Interviewer: A phenylalanine sits amid the helical surface to be bound on our target, a GSKIP domain-containing protein from Nyssorhynchus. The target sequence is: MPNNQGRIEKYHSYCDDDIIDWSTEATAIIEDIAQHIKEATLSKILKPTLSESFMNLTTLEDKRMCIKVSAVGLEVVGDEYDQNEKDRLELKRYETPYALLSDLSPSYINAFGNNLENALKQYLETSSNK

The starting minibinder, 78 residues long, is: NLSPAFEKVYKLLYKAFIIPFKFGDYDEVEKLLDVLLKNPNRKEVLIILRDILIEERDYLDEEEYEKIIEKIREVLRQ

This is the structural model for those sequences.
């Protein structure tokens, strides 16, 4: 499972106990990365199955994509919202949403740097600013 | 007894480095390390990151751990 820290297994859904609720997993991913992107939502067109769910994502660069969330990780299955291109010759697959953003959103890297600088400034001003 | 400001830095570094490291995504680790090295307070950041890596090393690939630790130490020596 790609999401070790955003898992919601303790948040029990009404689904059968022998399956993973992939819509719940995708929701946890969306919550984990919300501050690093413009938008991410579950697809309302591509319905989840027992083995997968779909989410739409817009990066800070305004790059849109559709992502399949499943046991193999995150797969970019479309270059627009609600697209599941079954004949993709090159399937980009990521084990974590952060690997996906690092590869596809240069602004994610810049935002990490800015967030670090702000947090570090606070820390150095209160305890270690010498 | 750590300050809230320190905990923000600690958690940010922990999420950014330990997860990709555990998944073997060392290209991601290197990209983020380059961001740290551009920060004007890189020495302070690297001390915190070093301590996180030492604390978590039992869960990390030993060879890659030794590489990143030595890279951090080299920067801290200057």
């Amino acid at each position: 499972m790609p999401n070790n820290q955003g898992r919601i297994e303790k948040y029990h859904s009404y689904c059968d106990d022998d399956i993973i609720d992939w819509s719940t997993e995708a929701t946890a991913i969306i919550e984990d990365i919300a501050q690093h992107i413009k938008e991410a939502t579950l697809s309302k067109i591509l319905k989840p199955t027992l083995s997968e769910s779909f989410m739409n994502l817009t990066t800070l660069e305004d790059k849109r994509m559709c992502i399949k969330v499943s046991a193999v990780g995150l797969e970019v299955v479309g270059d627009e919202y609600d697209q599941n291109e079954k004949d993709r010759l090159e399937l980009k697959r990521y084990e974590t949403p952060y690997a996906l953003l690092s590869d596809l959103s240069p602004s994610y890297i810049n935002a990490f740097g800015n967030n670090l600088e702000n947090a570090l400034k606070q820390y150095l001003e209160t305890s270690s600013n010498k | 007894n750590l300050s809230p400001a320190f905990e923000k830095v600690y958690k940010l570094l922990y999420k950014a480095f330990i997860i990709p490291f555990k998944f073997g995504d060392y290209d991601e680790v290197e990209k983020l390390l380059d961001v740290l090295l551009k920060n004007p307070n890189r020495k302070e950041v690297l001390i915190i990151l070093r301590d996180i890596l030492i604390e978590e090393r039992d869960y990390l690939d030993e060879e890659e751990y030794e590489k990143i630790i030595e890279k951090i130490r080299e920067v801290l020596r200057q």

How do the two meet?

Designer: That phenylalanine, target F112, lies against the binder's first two helices, while the third helix reaches target L120, Y123 and L124. Every structure and binding change here comes from a computer prediction of the interface, not from measurement.

Interviewer: Each round mutates the parent sequence, meaning the best design so far. Does L12→M confer improved recognition of the target?

Designer: Yes, predicted recognition improves, and this becomes the parent sequence. Both side chains, in the first helix, touch target F112, N115 and L116. The binder shifts, however: its K15 gains a salt bridge to target D32, and its V35 moves from target F112 to I109. Flexible methionine may let it settle more comfortably.

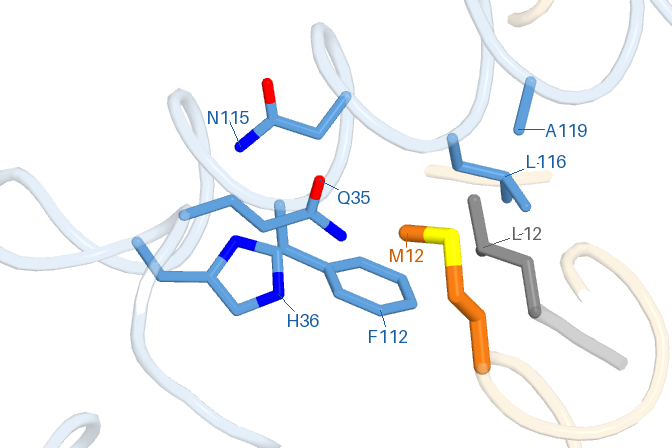
L12→M is shown near target F112, N115 and L116, with the old side chain gray, the new one orange and target residues blue. Dashes in these pictures mark polar contacts in a single prediction; a bond that most other predictions lack is treated as absent in the text.

Interviewer: Assess whether F23→K damages binding.

Designer: It does; predicted binding suffers badly. F23, in the first helix, rests against target E95 and T96. The lysine variant cannot be placed reliably, so its contacts are unknown, but a charged chain is probably a poor substitute for the ring's broad surface.

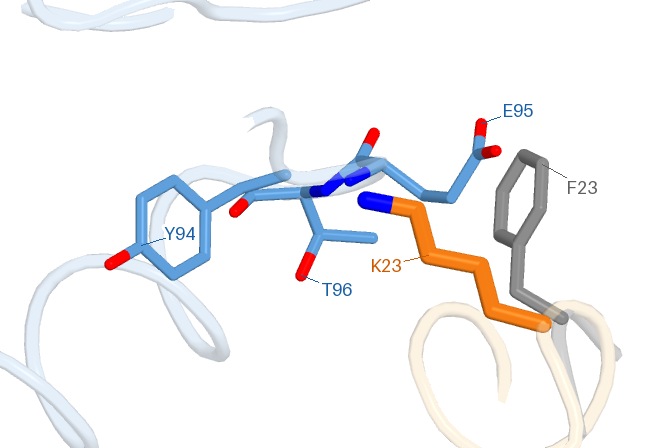
F23→K is overlaid on the earlier pose, beside target Y94, E95 and T96.

Interviewer: Does the F6→V variant still hold onto the target as well as before?

Designer: No, it is predicted to hold on far less well. Valine still meets target Y123 from the first helix, but binder I48 loses that tyrosine and binder N41 loses target L120. The larger phenylalanine may support the packing around it.

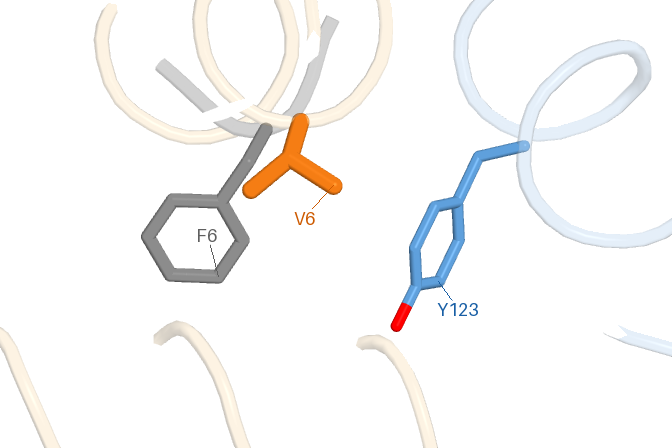
F6→V is shown with target Y123.

Interviewer: Is F23→I expected to enhance or reduce affinity?

Designer: It is expected to reduce it. Isoleucine only grazes target E95 and T96, where phenylalanine lies snugly, and binder V35 slips from target I109 to F112. Being hydrophobic seems insufficient here without the ring's reach.

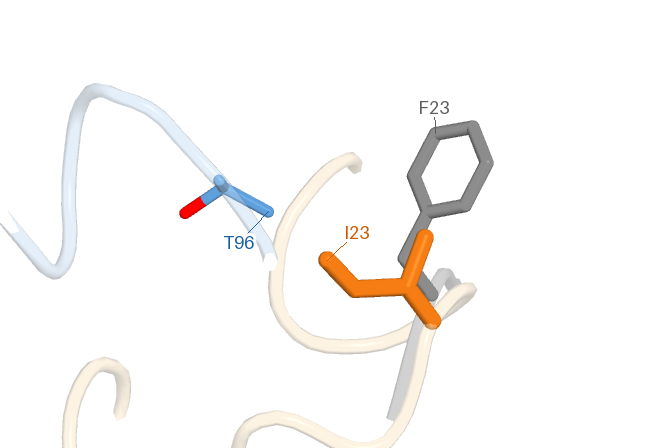
F23→I appears beside target T96, with the old binder overlaid on the new pose.

Interviewer: Evaluate the effect of K15→E with D25→L.

Designer: Predicted affinity decreases. In the first helix, the salt bridge to target D32 gives way to two neighboring negative charges. In the loop, leucine 25 makes scarcely more contact than aspartate. Repulsion is a plausible cause, though this round does not separate the mutations.

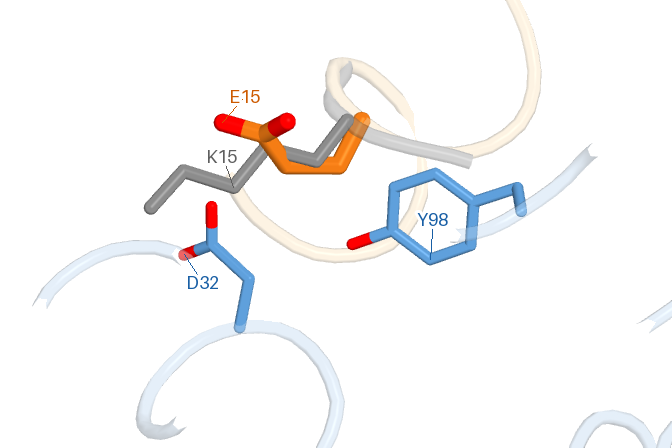
K15→E is shown with target D32 and Y98.

Interviewer: I'd welcome your opinion on whether M12→Q with E44→L pushes affinity up or down.

Designer: Far down, in the prediction. In the parent sequence, M12 touches target F112, N115 and L116, and E44 in the third helix touches target L124. No dependable arrangement emerges for the variant. Polar glutamine may suit that largely greasy patch poorly, but either mutation could be responsible.

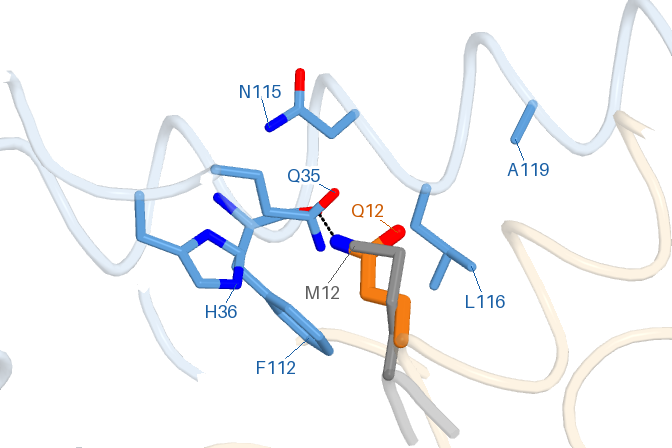
M12→Q is shown with target F112, N115 and L116.

Interviewer: Does V9→A improve recognition?

Designer: No, predicted recognition worsens. Valine in the first helix spans target A119 and L120, whereas alanine reaches only L120. Binder N41 and I48 also lose contacts, suggesting that valine's bulk helps seat this end of the interface.

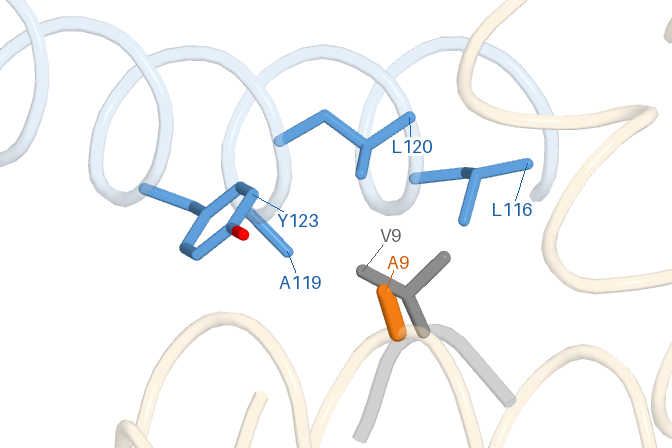
V9→A appears among target L116, A119, L120 and Y123.

Interviewer: Does P20→Y together with V35→F damage binding?

Designer: It does; modelled binding suffers. Proline in the first helix hardly reaches target T96, while tyrosine lies against target Y98 and A99 and hydrogen-bonds to their backbone. In the second helix, position 35 keeps target I109 and adds G113. Binder N41 loses target L124, but the contacts, mostly gains, don't readily explain the decline.

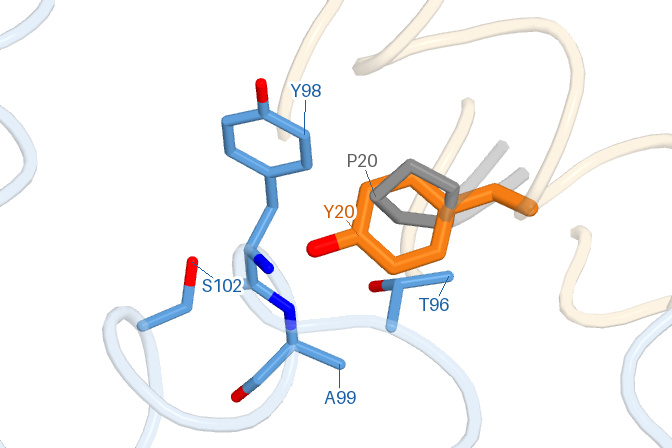
P20→Y is shown with target T96, Y98, A99 and S102.

Interviewer: Does the E28→D variant hold on as well as before?

Designer: Yes, about as well in the prediction, and the parent sequence stays. Glutamate in the second helix touches target Y98 and hydrogen-bonds to S102, while the shorter aspartate merely brushes A99 and S102. Those glutamate contacts apparently contribute little overall.

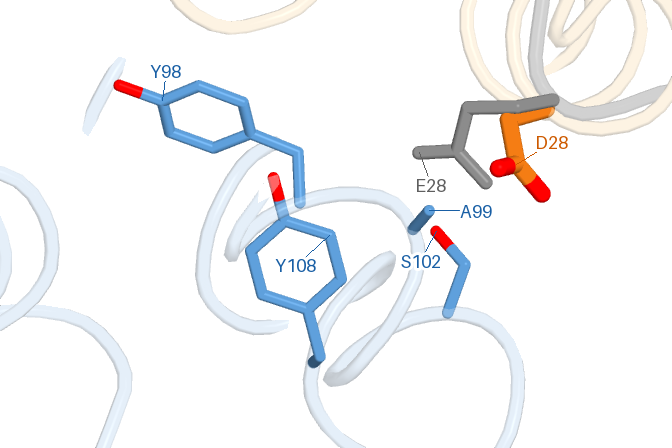
E28→D appears beside target Y98, A99 and S102.

Interviewer: Is D25→E expected to be affinity-enhancing or affinity-reducing?

Designer: It is expected to be enhancing, and it joins M12 in the parent sequence. Aspartate in this loop only skims target A99. Glutamate nestles against target E95, T96 and A99, hydrogen-bonding to the backbone of the first two and to the T96 side chain. The charge is unchanged, so the benefit probably comes from one extra carbon of reach.

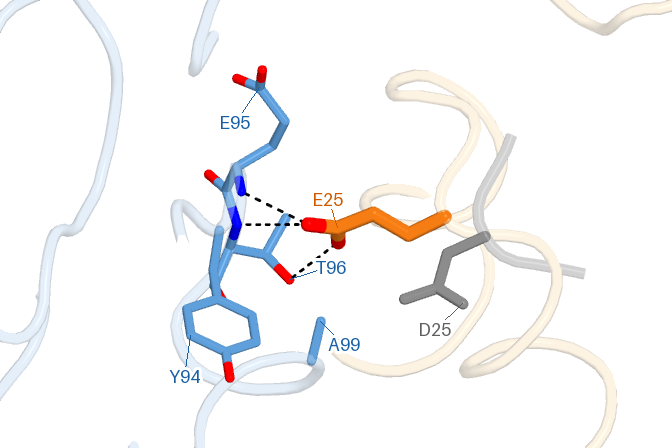
D25→E is shown with target E95, T96 and A99.

Interviewer: Evaluate F6→W combined with E25→D.

Designer: Computed affinity falls steeply. Returning to aspartate gives up the loop's hydrogen bonds, undoing the previous gain. Tryptophan keeps contact with target Y123, but binder I48 loses it. The bulkier ring may add to the harm, though its share is uncertain.

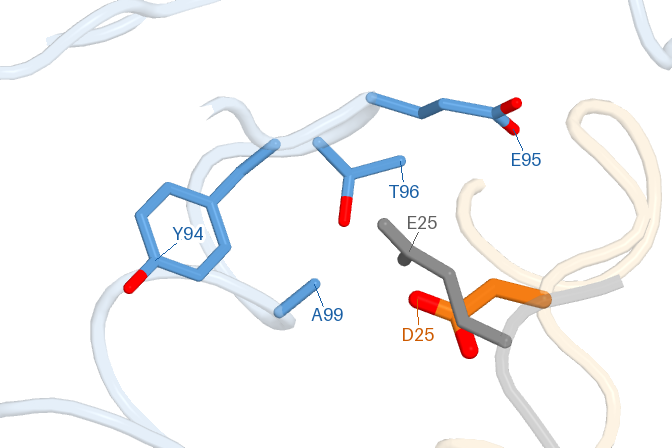
E25→D is shown with target E95, T96 and A99.

Interviewer: In your opinion, does M12→W push affinity up or down?

Designer: Sharply down, by prediction. Tryptophan keeps methionine's partners and adds target H36, while binder I48 loses target Y123. A large, rigid ring may fit here only at the expense of packing farther along.

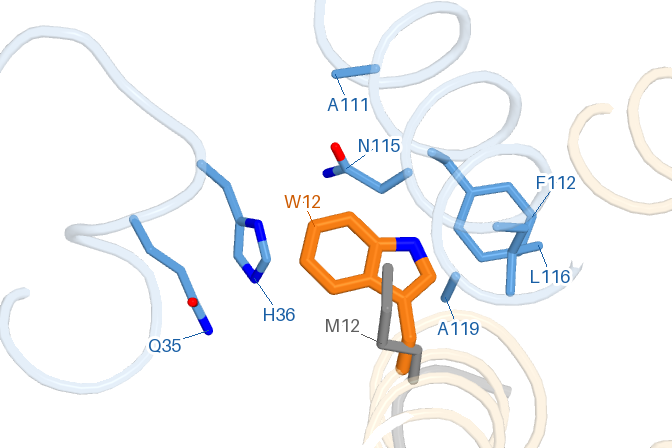
M12→W appears among target H36, F112, N115 and L116.

Interviewer: Does P20→Y with N39→H confer better recognition?

Designer: No, predicted recognition is much worse. Proline now touches target T96 and Y98; tyrosine again bonds to the backbone of Y98 and A99. Histidine in the loop firms up a faint contact with target E117. But the binder shifts, and its E25 loses its backbone hydrogen bonds. Both variants carrying Y20 fare poorly, although neither isolates it.

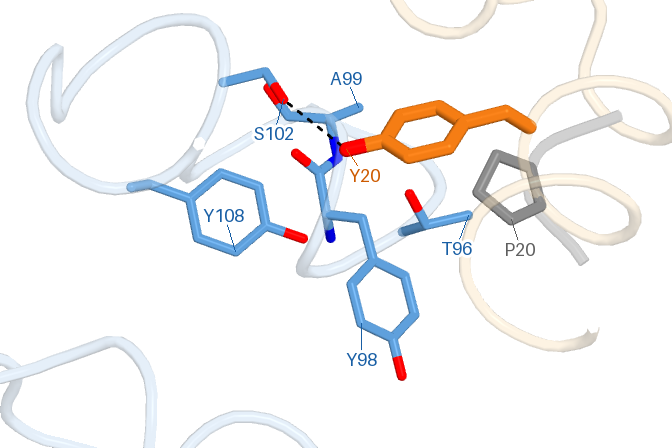
P20→Y is shown near target T96, Y98, A99 and Y108.

Interviewer: Assess whether K15→Q harms binding.

Designer: It doesn't; predicted binding is stable, and the parent sequence keeps lysine. Glutamine replaces the salt bridge to target D32 with a hydrogen bond and still touches target Y98. A neutral donor seems to serve as well as a positive charge.

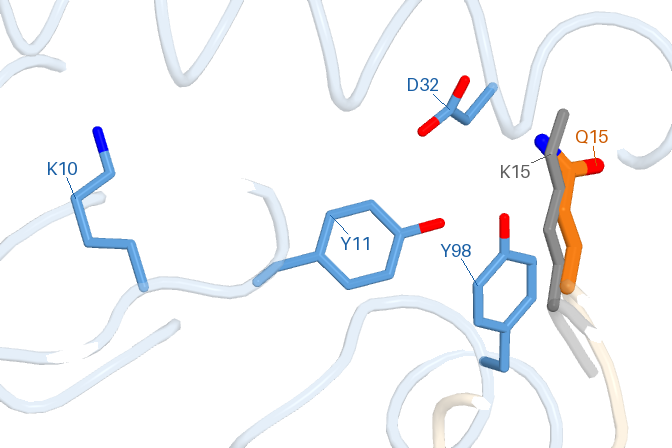
K15→Q appears beside target D32 and Y98.

Interviewer: Does the P40→R variant hold the target as well as before?

Designer: Yes, it is predicted to do about as well, and it isn't carried forward. The loop proline rests on target E117, which arginine hardly reaches. Opposite charges offer a possible salt bridge, but none appears.

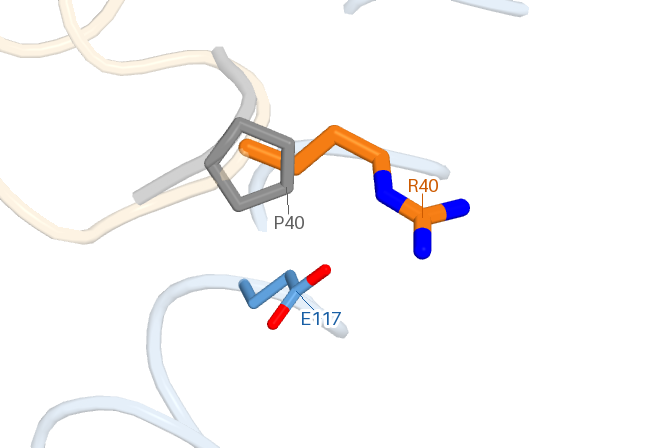
P40→R is shown with target E117.

Interviewer: Should E28→F with E44→K enhance or reduce affinity?

Designer: The pair is expected to reduce it greatly. Phenylalanine lies against target Y98, A99 and S102 but cannot make glutamate's hydrogen bond, while lysine keeps the contact with target L124. E28→D loses that bond harmlessly, so the contacts leave this unexplained. Bulk at 28 or charge reversal at 44 could matter.

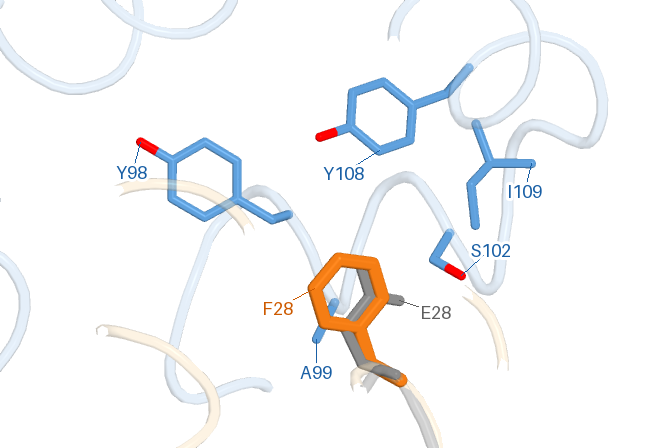
E28→F appears among target Y98, A99 and S102.

Interviewer: Evaluate the effect of E28→S with L32→V.

Designer: Predicted affinity increases, and both enter the parent sequence. These second-helix positions keep their partners: serine touches target A99 and hydrogen-bonds to S102, and valine meets target F112. Binder I19 gains target T96 and Y98, and binder K31 bonds to the S102 backbone. Smaller side chains may let their neighbors approach, though neither mutation earns the credit alone.

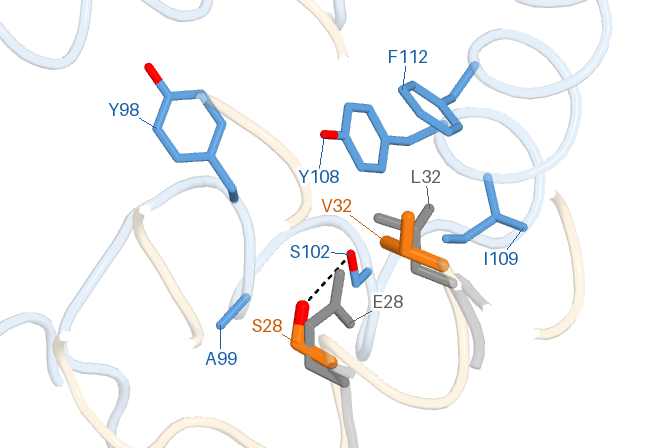
E28→S and L32→V are shown with target Y98, A99, S102 and F112.

Interviewer: Which design is best overall?

Designer: The one carrying L12→M, D25→E, E28→S and L32→V. It is predicted to bind far better than the start, with a confidently modelled interface. Its sequence is: NLSPAFEKVYKMLYKAFIIPFKFGEYDSVEKVLDVLLKNPNRKEVLIILRDILIEERDYLDEEEYEKIIEKIREVLRQ

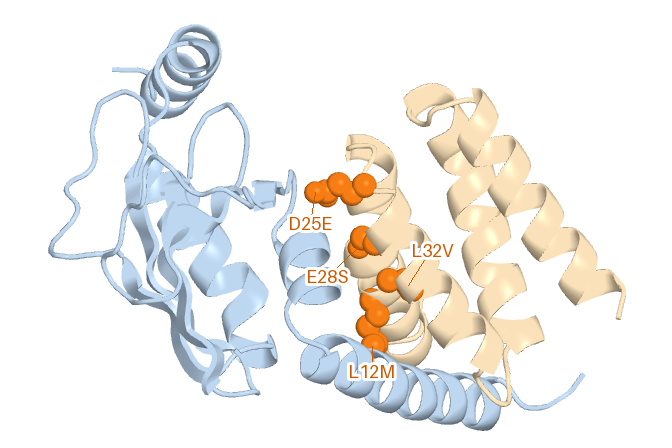
The whole final complex shows the target in pale blue, the binder in pale orange and the side chains that differ from the start as orange spheres.

Interviewer: What does this target want from a binder?

Designer: The predictions favor closely sized hydrophobic side chains along the target helix running from F112 to L124. Binder M12, A16, V32 and V35 surround F112, with flexible methionine preferred at 12 over leucine or tryptophan. Farther along, they favor valine at 9 against target A119, and phenylalanine at 6, which shares target Y123 with binder I48.

Around target E95 and T96, they favor an aromatic ring at binder position 23 and a glutamate at 25, long enough to reach the backbone. Position 15 suits a hydrogen-bond donor, lysine or glutamine, facing target D32. Serine at 28, beside target S102, does well when paired with valine at 32.

The predictions argue against shrinking binder F6 or V9, removing the ring at 23, or crowding position 12. Less certainly, because the mutations come in pairs, they disfavor an acid at 15, tyrosine at 20 and phenylalanine at 28. Larger side chains often add contacts while predicted binding falls, so a new contact needs weighing against what it disturbs elsewhere.